The starting design is a 65-residue minibinder whose two helices lie against a largely helical DUF480 domain-containing protein from Stenotrophomonas. Nothing here comes from a binding experiment: every structure and outcome is a prediction.

Target: MAMSEYETAGEGRLSSTDIRVLGALIEKQDTSPESYPLTLNALVLACNQKTSREPVMNLTPGQVGQALRNLEAQGMTRLQMGSRADSWEQRVDKALELLTEQLVLMGLMFLLGPQTLNELLTR

Starting binder: MDEKKVLFVKEIMEEVLEKIKKKIEKKENSEILESILEILEEGFEEFEKKVKKYYKTLDFEEEEE

Structure prediction before any mutation:
Amino acid sequence: MAMSEYETAGEGRLSSTDIRVLGALIEKQDTSPESYPLTLNALVLACNQKTSREPVMNLTPGQVGQALRNLEAQGMTRLQMGSRADSWEQRVDKALELLTEQLVLMGLMFLLGPQTLNELLTR
Amino acid sequence: MDEKKVLFVKEIMEEVLEKIKKKIEKKENSEILESILEILEEGFEEFEKKVKKYYKTLDFEEEEE
């Protein structure tokens, strides 16, 4: 199995949890902007969806929270303080200067990997 | 398989890879960018394999039937 190249995270590299968090934020920004940015609890549910996720994961709020803070330190997420609850947004398109379609495709790759092709070509 | 969709997706993936590679050449956040690049390159490689496999299967079916 050739799993080692993107799973062997070094200092500053992105973990599989980091990637899932970013993909979920990008997806929800694109498909559900009225519910975006996401609270921690909403993001945990988004990361753990049984559909449109490969693999299906069961991340805890602690794992997602740690990923959010790691990503924030690297400029990939941003905390927005709110009156009821804090929420999180992705900043990947700003960090990498991506156009909307580029960001969306990258988000799909983060959530689905090779299955992205099946999703795009079958529907 | 819609050939226009395949070409569009391929073009977008290539554009993203190029932007990331240029930022790495400028030595901006190299470790994060290399991590993202690795994920996208592996995904793109698998994408191309699936496209080739699909078209190869169609060729076999046309030759036999």
């Amino acid at each position: 199995m050739a799993m080692s190249e993107y799973e062997t995270a070094g200092e500053g590299r992105l973990s599989s949890t980091d990637i899932r968090v970013l993909g979920a934020l990008i997806e929800k920004q694109d498909t559900s902007p009225e519910s975006y940015p996401l609270t921690l609890n909403a993001l945990v549910l988004a990361c753990n969806q049984k559909t449109s996720r490969e693999p299906v994961m069961n991340l805890t709020p602690g794992q997602v929270g740690q990923a959010l803070r790691n990503l924030e330190a690297q400029g990939m997420t941003r905390l927005q303080m709110g009156s009821r609850a804090d929420s999180w947004e992705q900043r990947v398109d700003k960090a990498l200067e991506l156009l909307t379609e580029q960001l969306v495709l990258m988000g799909l790759m983060f959530l689905l990997g090779p299955q992205t092709l099946n999703e795009l070509l079958t529907r | 398989m819609d050939e226009k969709k395949v070409l569009f997706v391929k073009e977008i993936m290539e554009e993203v890879l190029e932007k990331i590679k240029k930022k790495i050449e400028k030595k901006e956040n190299s470790e994060i960018l290399e991590s993202i690049l690795e994920i996208l390159e592996e995904g793109f490689e698998e994408f191309e394999k699936k496209v080739k496999k699909y078209y190869k299967t169609l060729d076999f079916e046309e030759e036999e039937e």

The binder's first helix runs from the target's Leu121, past Leu105 and Gln102, to Leu96 and Glu97. Its second helix covers the target's Leu14, Ile19, Met106 and Phe110, then reaches Pro114 and Leu117. Each design modifies the incumbent, the best binder so far, which is initially this one.

## Design 1: E38Q

The binder's Glu38, on the second helix, forms a salt bridge with the target's Arg13. With E38Q, computed binding is essentially unchanged, and the incumbent stays. Gln38 finds no lasting partner, so the bridge probably contributes little.

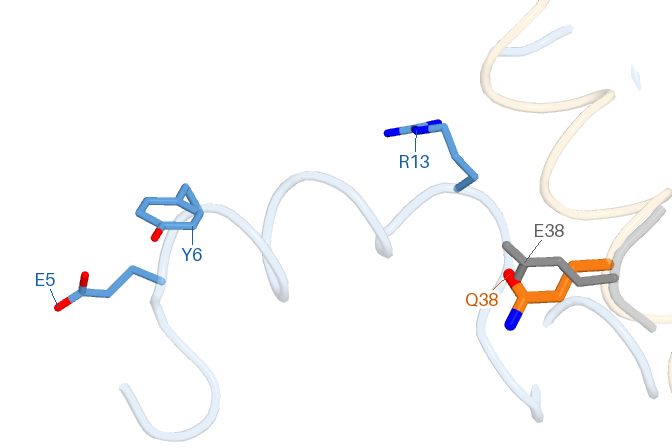
E38Q near the target's Arg13, with the old side chain gray, the new one orange and target residues blue. Throughout, dashed lines are the polar contacts of just the one model drawn; the text follows the consensus of the predictions, so the two can differ.

## Design 2: K5A, E15W, L40E

These mutations replace the binder's Lys5, resting on the target's Leu121; Glu15, hydrogen-bonded to its Gln102; and Leu40, against its Met106 and Met109. The design is predicted to bind far worse and is dropped. It has no reliable docked position, so new contacts cannot be read. A carboxylate against two methionines is a plausible cost, but any of the three could be responsible.

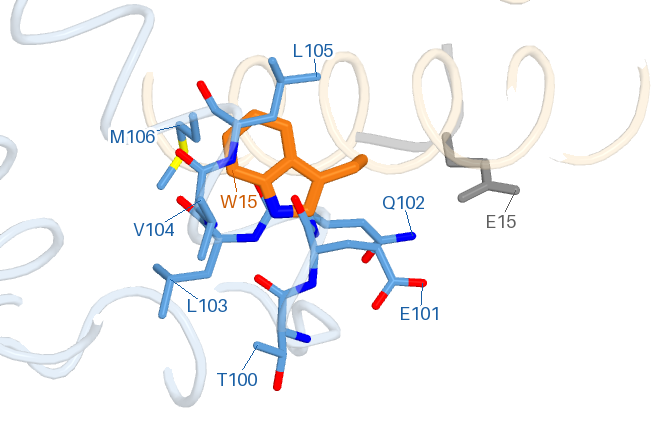
E15W near the target's Gln102, with the variant laid onto the earlier design's pose.

## Design 3: V16T

Val16, on the binder's first helix, leans on the target's Gln102. V16T leaves the modelled interaction about as strong and is not kept. Thr16 only grazes the target's Leu98 and Gln102, while the binder's Glu31 settles against target Gly12. Similar size may make the hydroxyl tolerable.

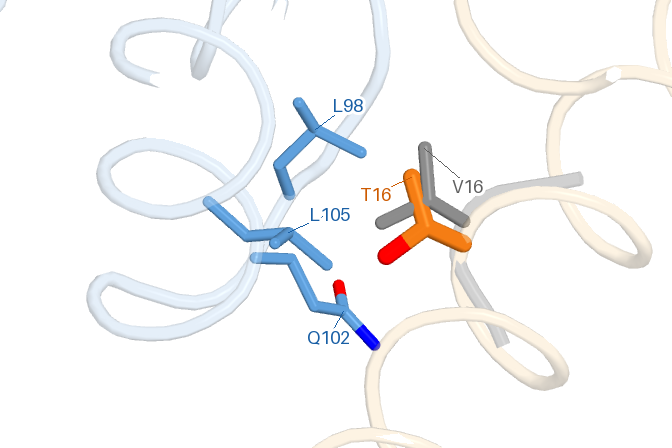
V16T beside the target's Leu98, Gln102 and Leu105.

## Design 4: K19D, I20Y, E31D

The binder's Lys19 hydrogen-bonds to the target's Gln102 and Glu97 backbone, Ile20 touches target Leu96, and Glu31 brushes target residues 11 to 13. Computed binding goes down sharply with this trio, and the incumbent stands. The placement is too uncertain to assign contacts. Aspartate cannot donate lysine's hydrogen bonds, and tyrosine may crowd the interface, but neither is tested alone.

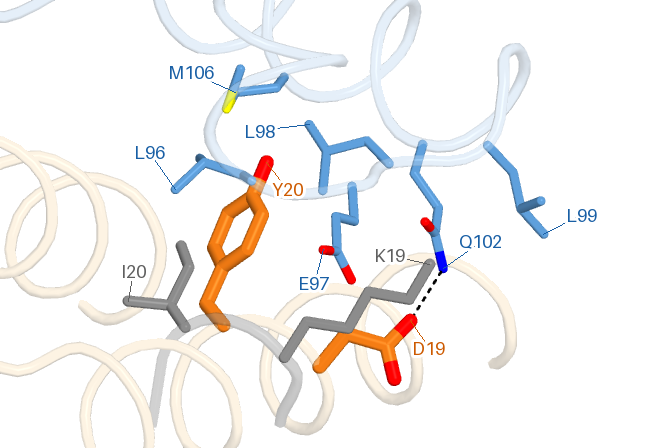
K19D and I20Y near the target's Leu96, Glu97 and Gln102.

## Design 5: D2E, M13H, E38K

In the binder, Asp2 has no regular partner, Met13 lies on the target's Leu105 and Met109, and Glu38 pairs with its Arg13. Predicted binding holds about level, so the mutations are left behind. Glu2 reaches target Leu121, His13 just skims Leu105, and Lys38 is unengaged. The binder's Ser35 also loses its hydrogen bond to the target's Leu14 backbone. These changes may be individually small or may offset one another.

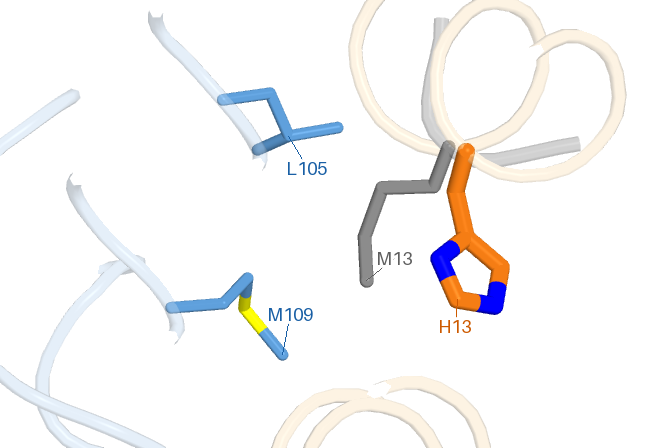
M13H opposite the target's Leu105 and Met109.

## Design 6: K23H

Lys23, late in the binder's first helix, lies against the target's Leu96 and Glu97 and makes a salt bridge with the latter. The K23H design is predicted to bind better and becomes the incumbent. His23 touches both residues without the bridge, and the binder's Lys19 adds contact with target Leu98. A compact ring may fit this spot better than a flexible lysine, though the contacts do not fully explain the gain.

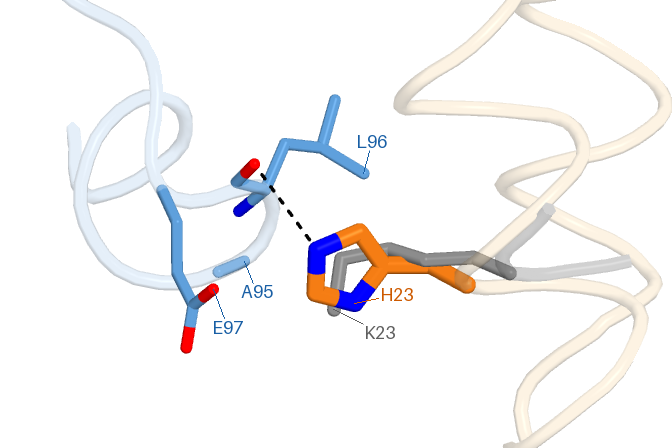
K23H beside the target's Ala95, Leu96 and Glu97.

## Design 7: E38K

E38K alone reverses the charge of the binder's partner for target Arg13. The modelled interaction hardly changes, and the incumbent remains. Lys38 makes no stable contact, and the binder's Ser35 again loses its hydrogen bond to target Leu14. Both polar links appear dispensable, perhaps because water substitutes for them.

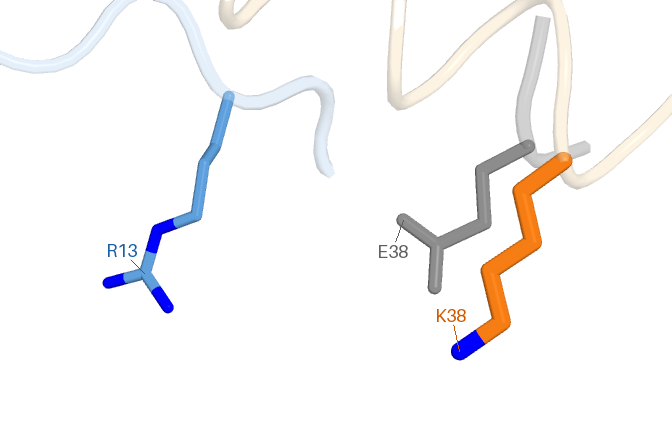
E38K near the target's Arg13.

## Design 8: E46Y

The binder's Glu46, on the second helix, rests against the target's Pro114. E46Y makes no real difference to computed binding and is set aside. Tyr46 keeps that contact, and the binder's Lys50 gains a hydrogen bond to target Asn118. However, binder Val9 and Met13 lose target Leu105 and Met109 respectively, which may cancel any benefit.

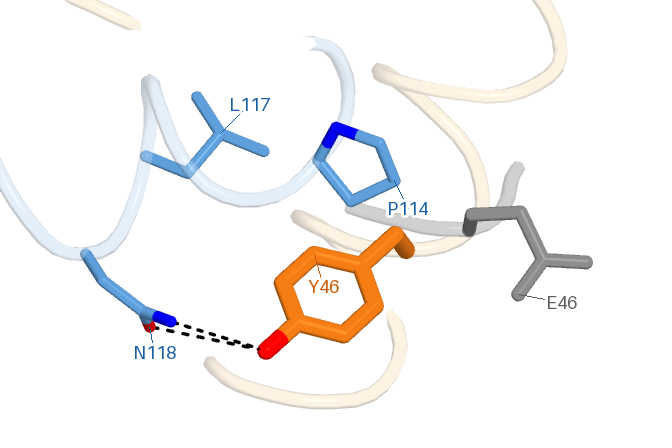
E46Y with the target's Pro114, Leu117 and Asn118.

## Design 9: F47L

Next door, the binder's Phe47 sits on the target's Leu117. With F47L the design is predicted to bind about as well, and Phe47 stays. Leu47 still meets Leu117, while binder Val6 gains target Leu121 and binder Val9 loses Leu105. An aliphatic side chain seems to serve as well as a ring.

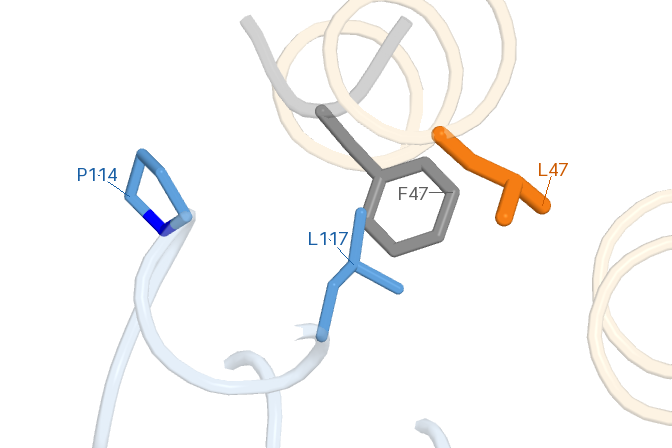
F47L beside the target's Pro114 and Leu117.

## Design 10: L40F

The binder's Leu40 nestles against the target's Met106, Met109 and Phe110. Computed binding stays roughly where it was with L40F, which is not adopted. Phe40 trades Phe110 for the target's Leu105, binder Ile20 and Ile36 gain target Met106, and binder Val9 loses Leu105. The ring apparently redistributes the packing without improving it.

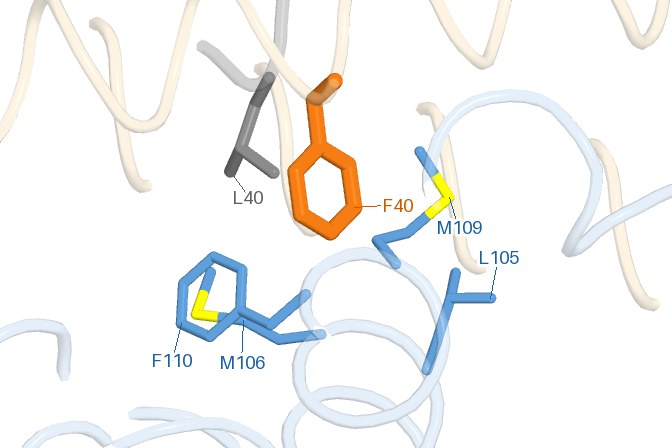
L40F among the target's Leu105, Met106, Met109 and Phe110.

## Design 11: K19E, E31N, I32M

The binder's Lys19 hydrogen-bonds to the target's Gln102 and Glu97 backbone and touches its Leu98. Binder Glu31 skirts target Glu11 and Gly12, and Ile32 contacts target Leu14, Gln74 and Met76. The modelled interaction gets much weaker, and all three mutations are discarded.

Met32 keeps those neighbors and adds a backbone hydrogen bond to target Gly12, Asn31 remains peripheral, and binder Ser35 loses its hydrogen bond. Glu19 loses both of lysine's hydrogen bonds and brings negative charge close to target Glu97. It is the likeliest cause, consistent with the design containing K19D, although neither mutation is isolated.

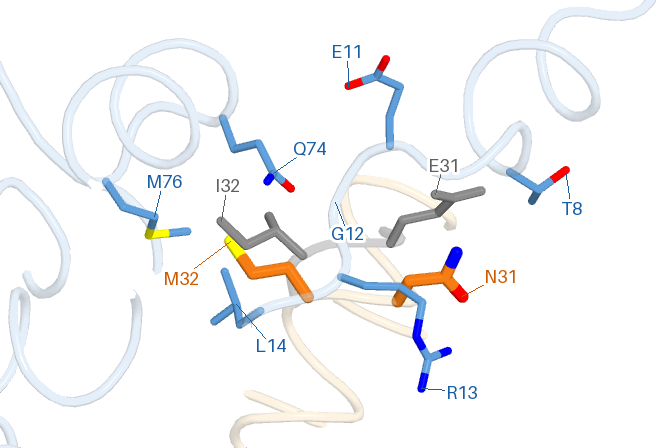
I32M and E31N near the target's Gly12, Leu14, Gln74 and Met76.

## Design 12: F47E

F47E puts a carboxylate where the binder's Phe47 meets the target's Leu117. This design is predicted to bind worse, so the incumbent holds. Glu47 still touches Leu117. Binder Val6 and Val9 gain target Leu121, and binder Asn29 hydrogen-bonds to the target's Gln74 backbone. Since leucine is tolerated at position 47, the likely penalty is shielding a charge from water against a hydrophobic surface.

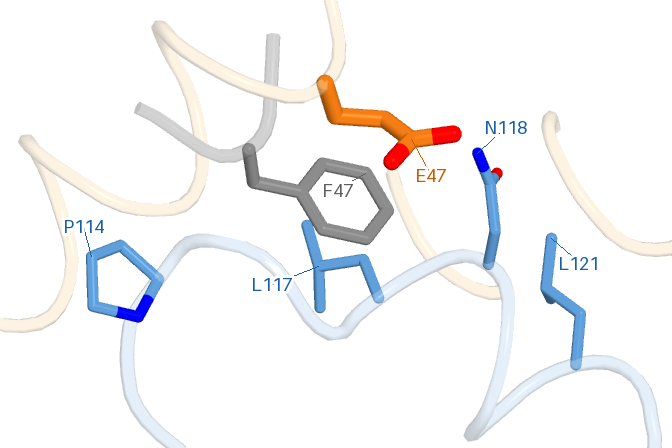
F47E near the target's Pro114, Leu117, Asn118 and Leu121.

## Design 13: V6L, V16I, F44Y

The binder's Val6 and Phe44 lightly touch the target's Leu117 and Met109 respectively, and Val16 rests on its Gln102. Enlarging all three leaves computed binding about the same, and none is retained. Leu6 reaches target Leu121, Ile16 adds target Leu105 and Met106, and Tyr44 stays marginal, while binder Glu46 loses target Pro114. The extra contacts may be too shallow to matter.

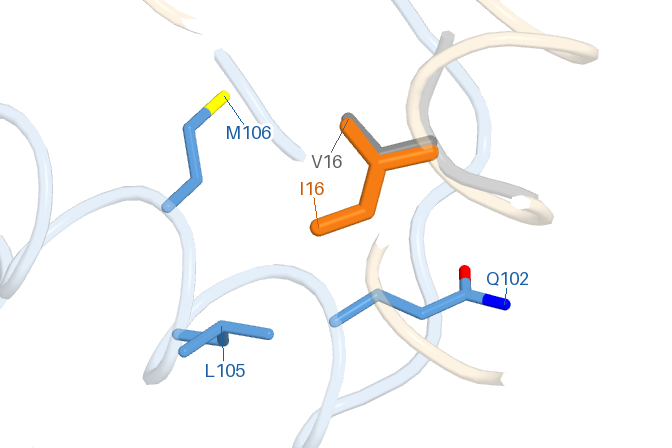
V16I against the target's Gln102, Leu105 and Met106.

## Design 14: V9F, E31R, E46M

Here the binder's Val9 contacts the target's Leu105 and Leu120, Glu31 brushes its Glu11 and Gly12, and Glu46 meets its Pro114. The modelled interaction gets neither stronger nor weaker to any clear degree, leaving the incumbent in place. Phe9 adds target Met109 and Thr116, and Met46 keeps Pro114. Arg31 lies on Gly12 but approaches the target's Arg13, so repulsion could offset better packing.

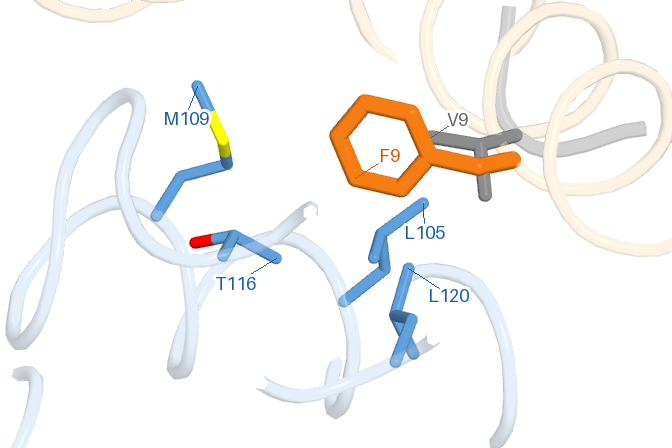
V9F among the target's Leu105, Met109, Thr116 and Leu120.

## Design 15: L33K

Leu33, early in the binder's second helix, lies against the target's Leu96. With L33K, computed binding goes down steeply, and the mutation is rejected. Lys33 still touches Leu96, as binder Ile36 now does too. The contact survives, so the probable cost is chemical: a charged amine enters a hydrophobic junction without a compensating partner.

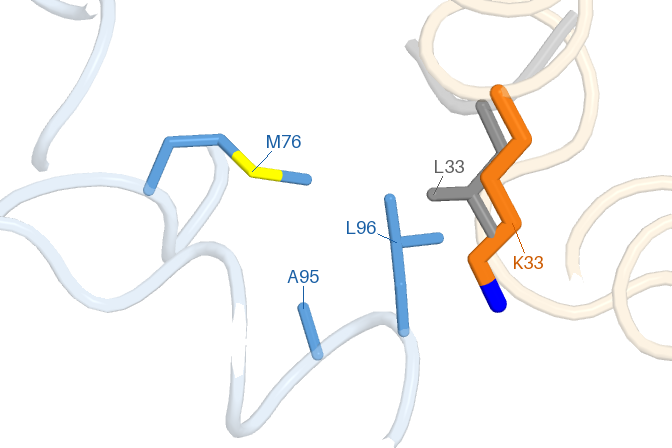
L33K near the target's Met76, Ala95 and Leu96.

## Design 16: V16I, E31L, I36F

The binder's Val16 touches the target's Gln102, Glu31 grazes its Glu11 and Gly12, and Ile36 rests on its Leu14 and Phe110. This design is predicted to bind far better, and all three mutations enter the incumbent.

Ile16 stays on Gln102, and Leu31 settles on Gly12. Phe36 keeps both earlier partners and adds the target's Ile19, Leu22, Met76, Leu96 and Met106. The first helix's contacts also shift: binder Val9 and Met13 gain target Leu117, and Val9 leaves Leu105 and Leu120. Phe36 filling a hydrophobic pocket is the most persuasive explanation, but no design separates it from its companions.

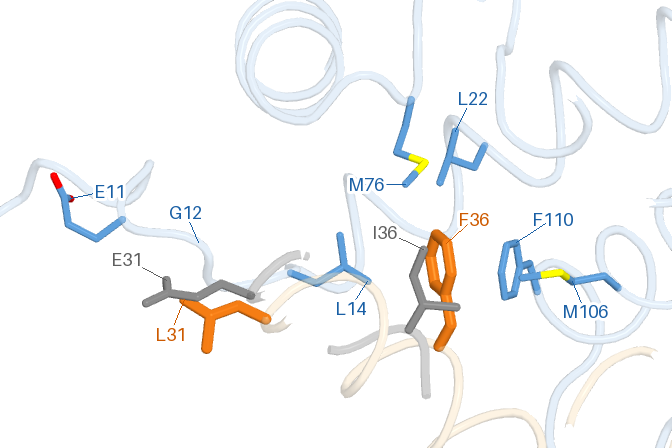
I36F and E31L with the target's Gly12, Leu14, Leu22, Met76, Met106 and Phe110.

## Design 17: E48V

Glu48, on the binder's second helix, has no consistent contact with the target. E48V is predicted to bind worse and is not carried forward. Val48 is equally detached, and binder Glu46 gains target Pro114, so contacts do not explain the loss. Valine's poorer helix-forming tendency might contribute.

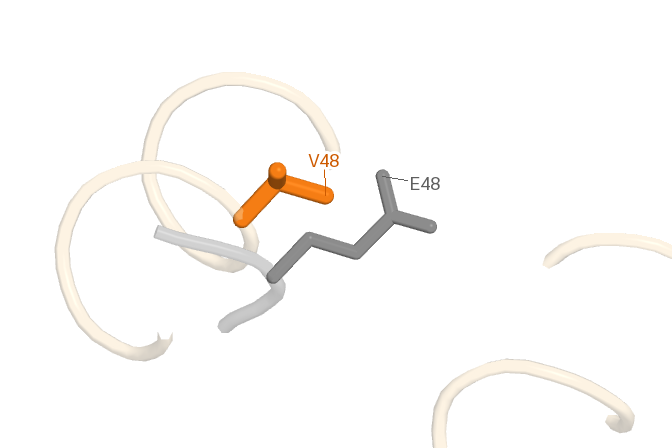
E48V, with no target residue close enough to be drawn.

## The resulting binder

The best overall is design 16, carrying V16I, K23H, E31L and I36F. It is predicted to bind far better than the start, with a confidently modelled interface.

Final binder: MDEKKVLFVKEIMEEILEKIKKHIEKKENSLILESFLEILEEGFEEFEKKVKKYYKTLDFEEEEE

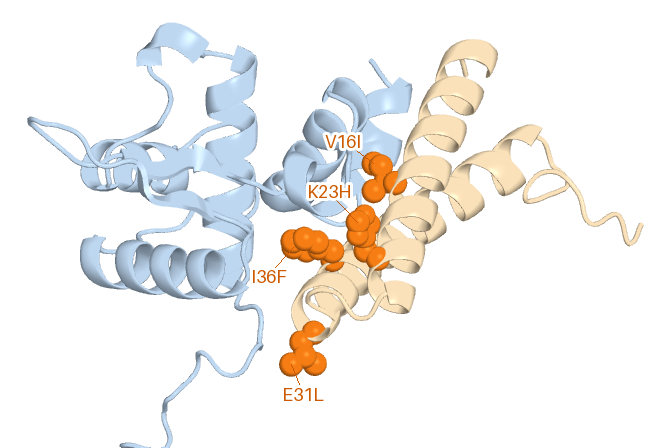
The final complex, with the target pale blue, the binder pale orange and side chains that differ from the start as orange spheres.

The predictions favor a hydrophobic center on the binder's second helix. Phenylalanine at 36, though introduced with Ile16 and Leu31, appears to suit the pocket lined by the target's Leu14, Ile19, Leu22, Met76, Leu96, Met106 and Phe110. Around it they favor leucine at binder position 33 against target Leu96, and leucine or phenylalanine at both 40 and 47, facing the target's methionines and Leu117 respectively.

On the first helix, binder Ile12 and Met13 cover target Leu105. The predictions favor histidine over lysine at 23 and, less certainly, keeping Lys19 as a hydrogen-bond donor to the target's Gln102 and Glu97 backbone. The salt bridge to target Arg13 looks optional, and extra bulk at binder positions 40 or 46 brings no computed gain. They argue against lysine at 33, glutamate at 47 and valine at the noncontacting position 48, and, from combined mutations only, against acidic residues at 19 or 40.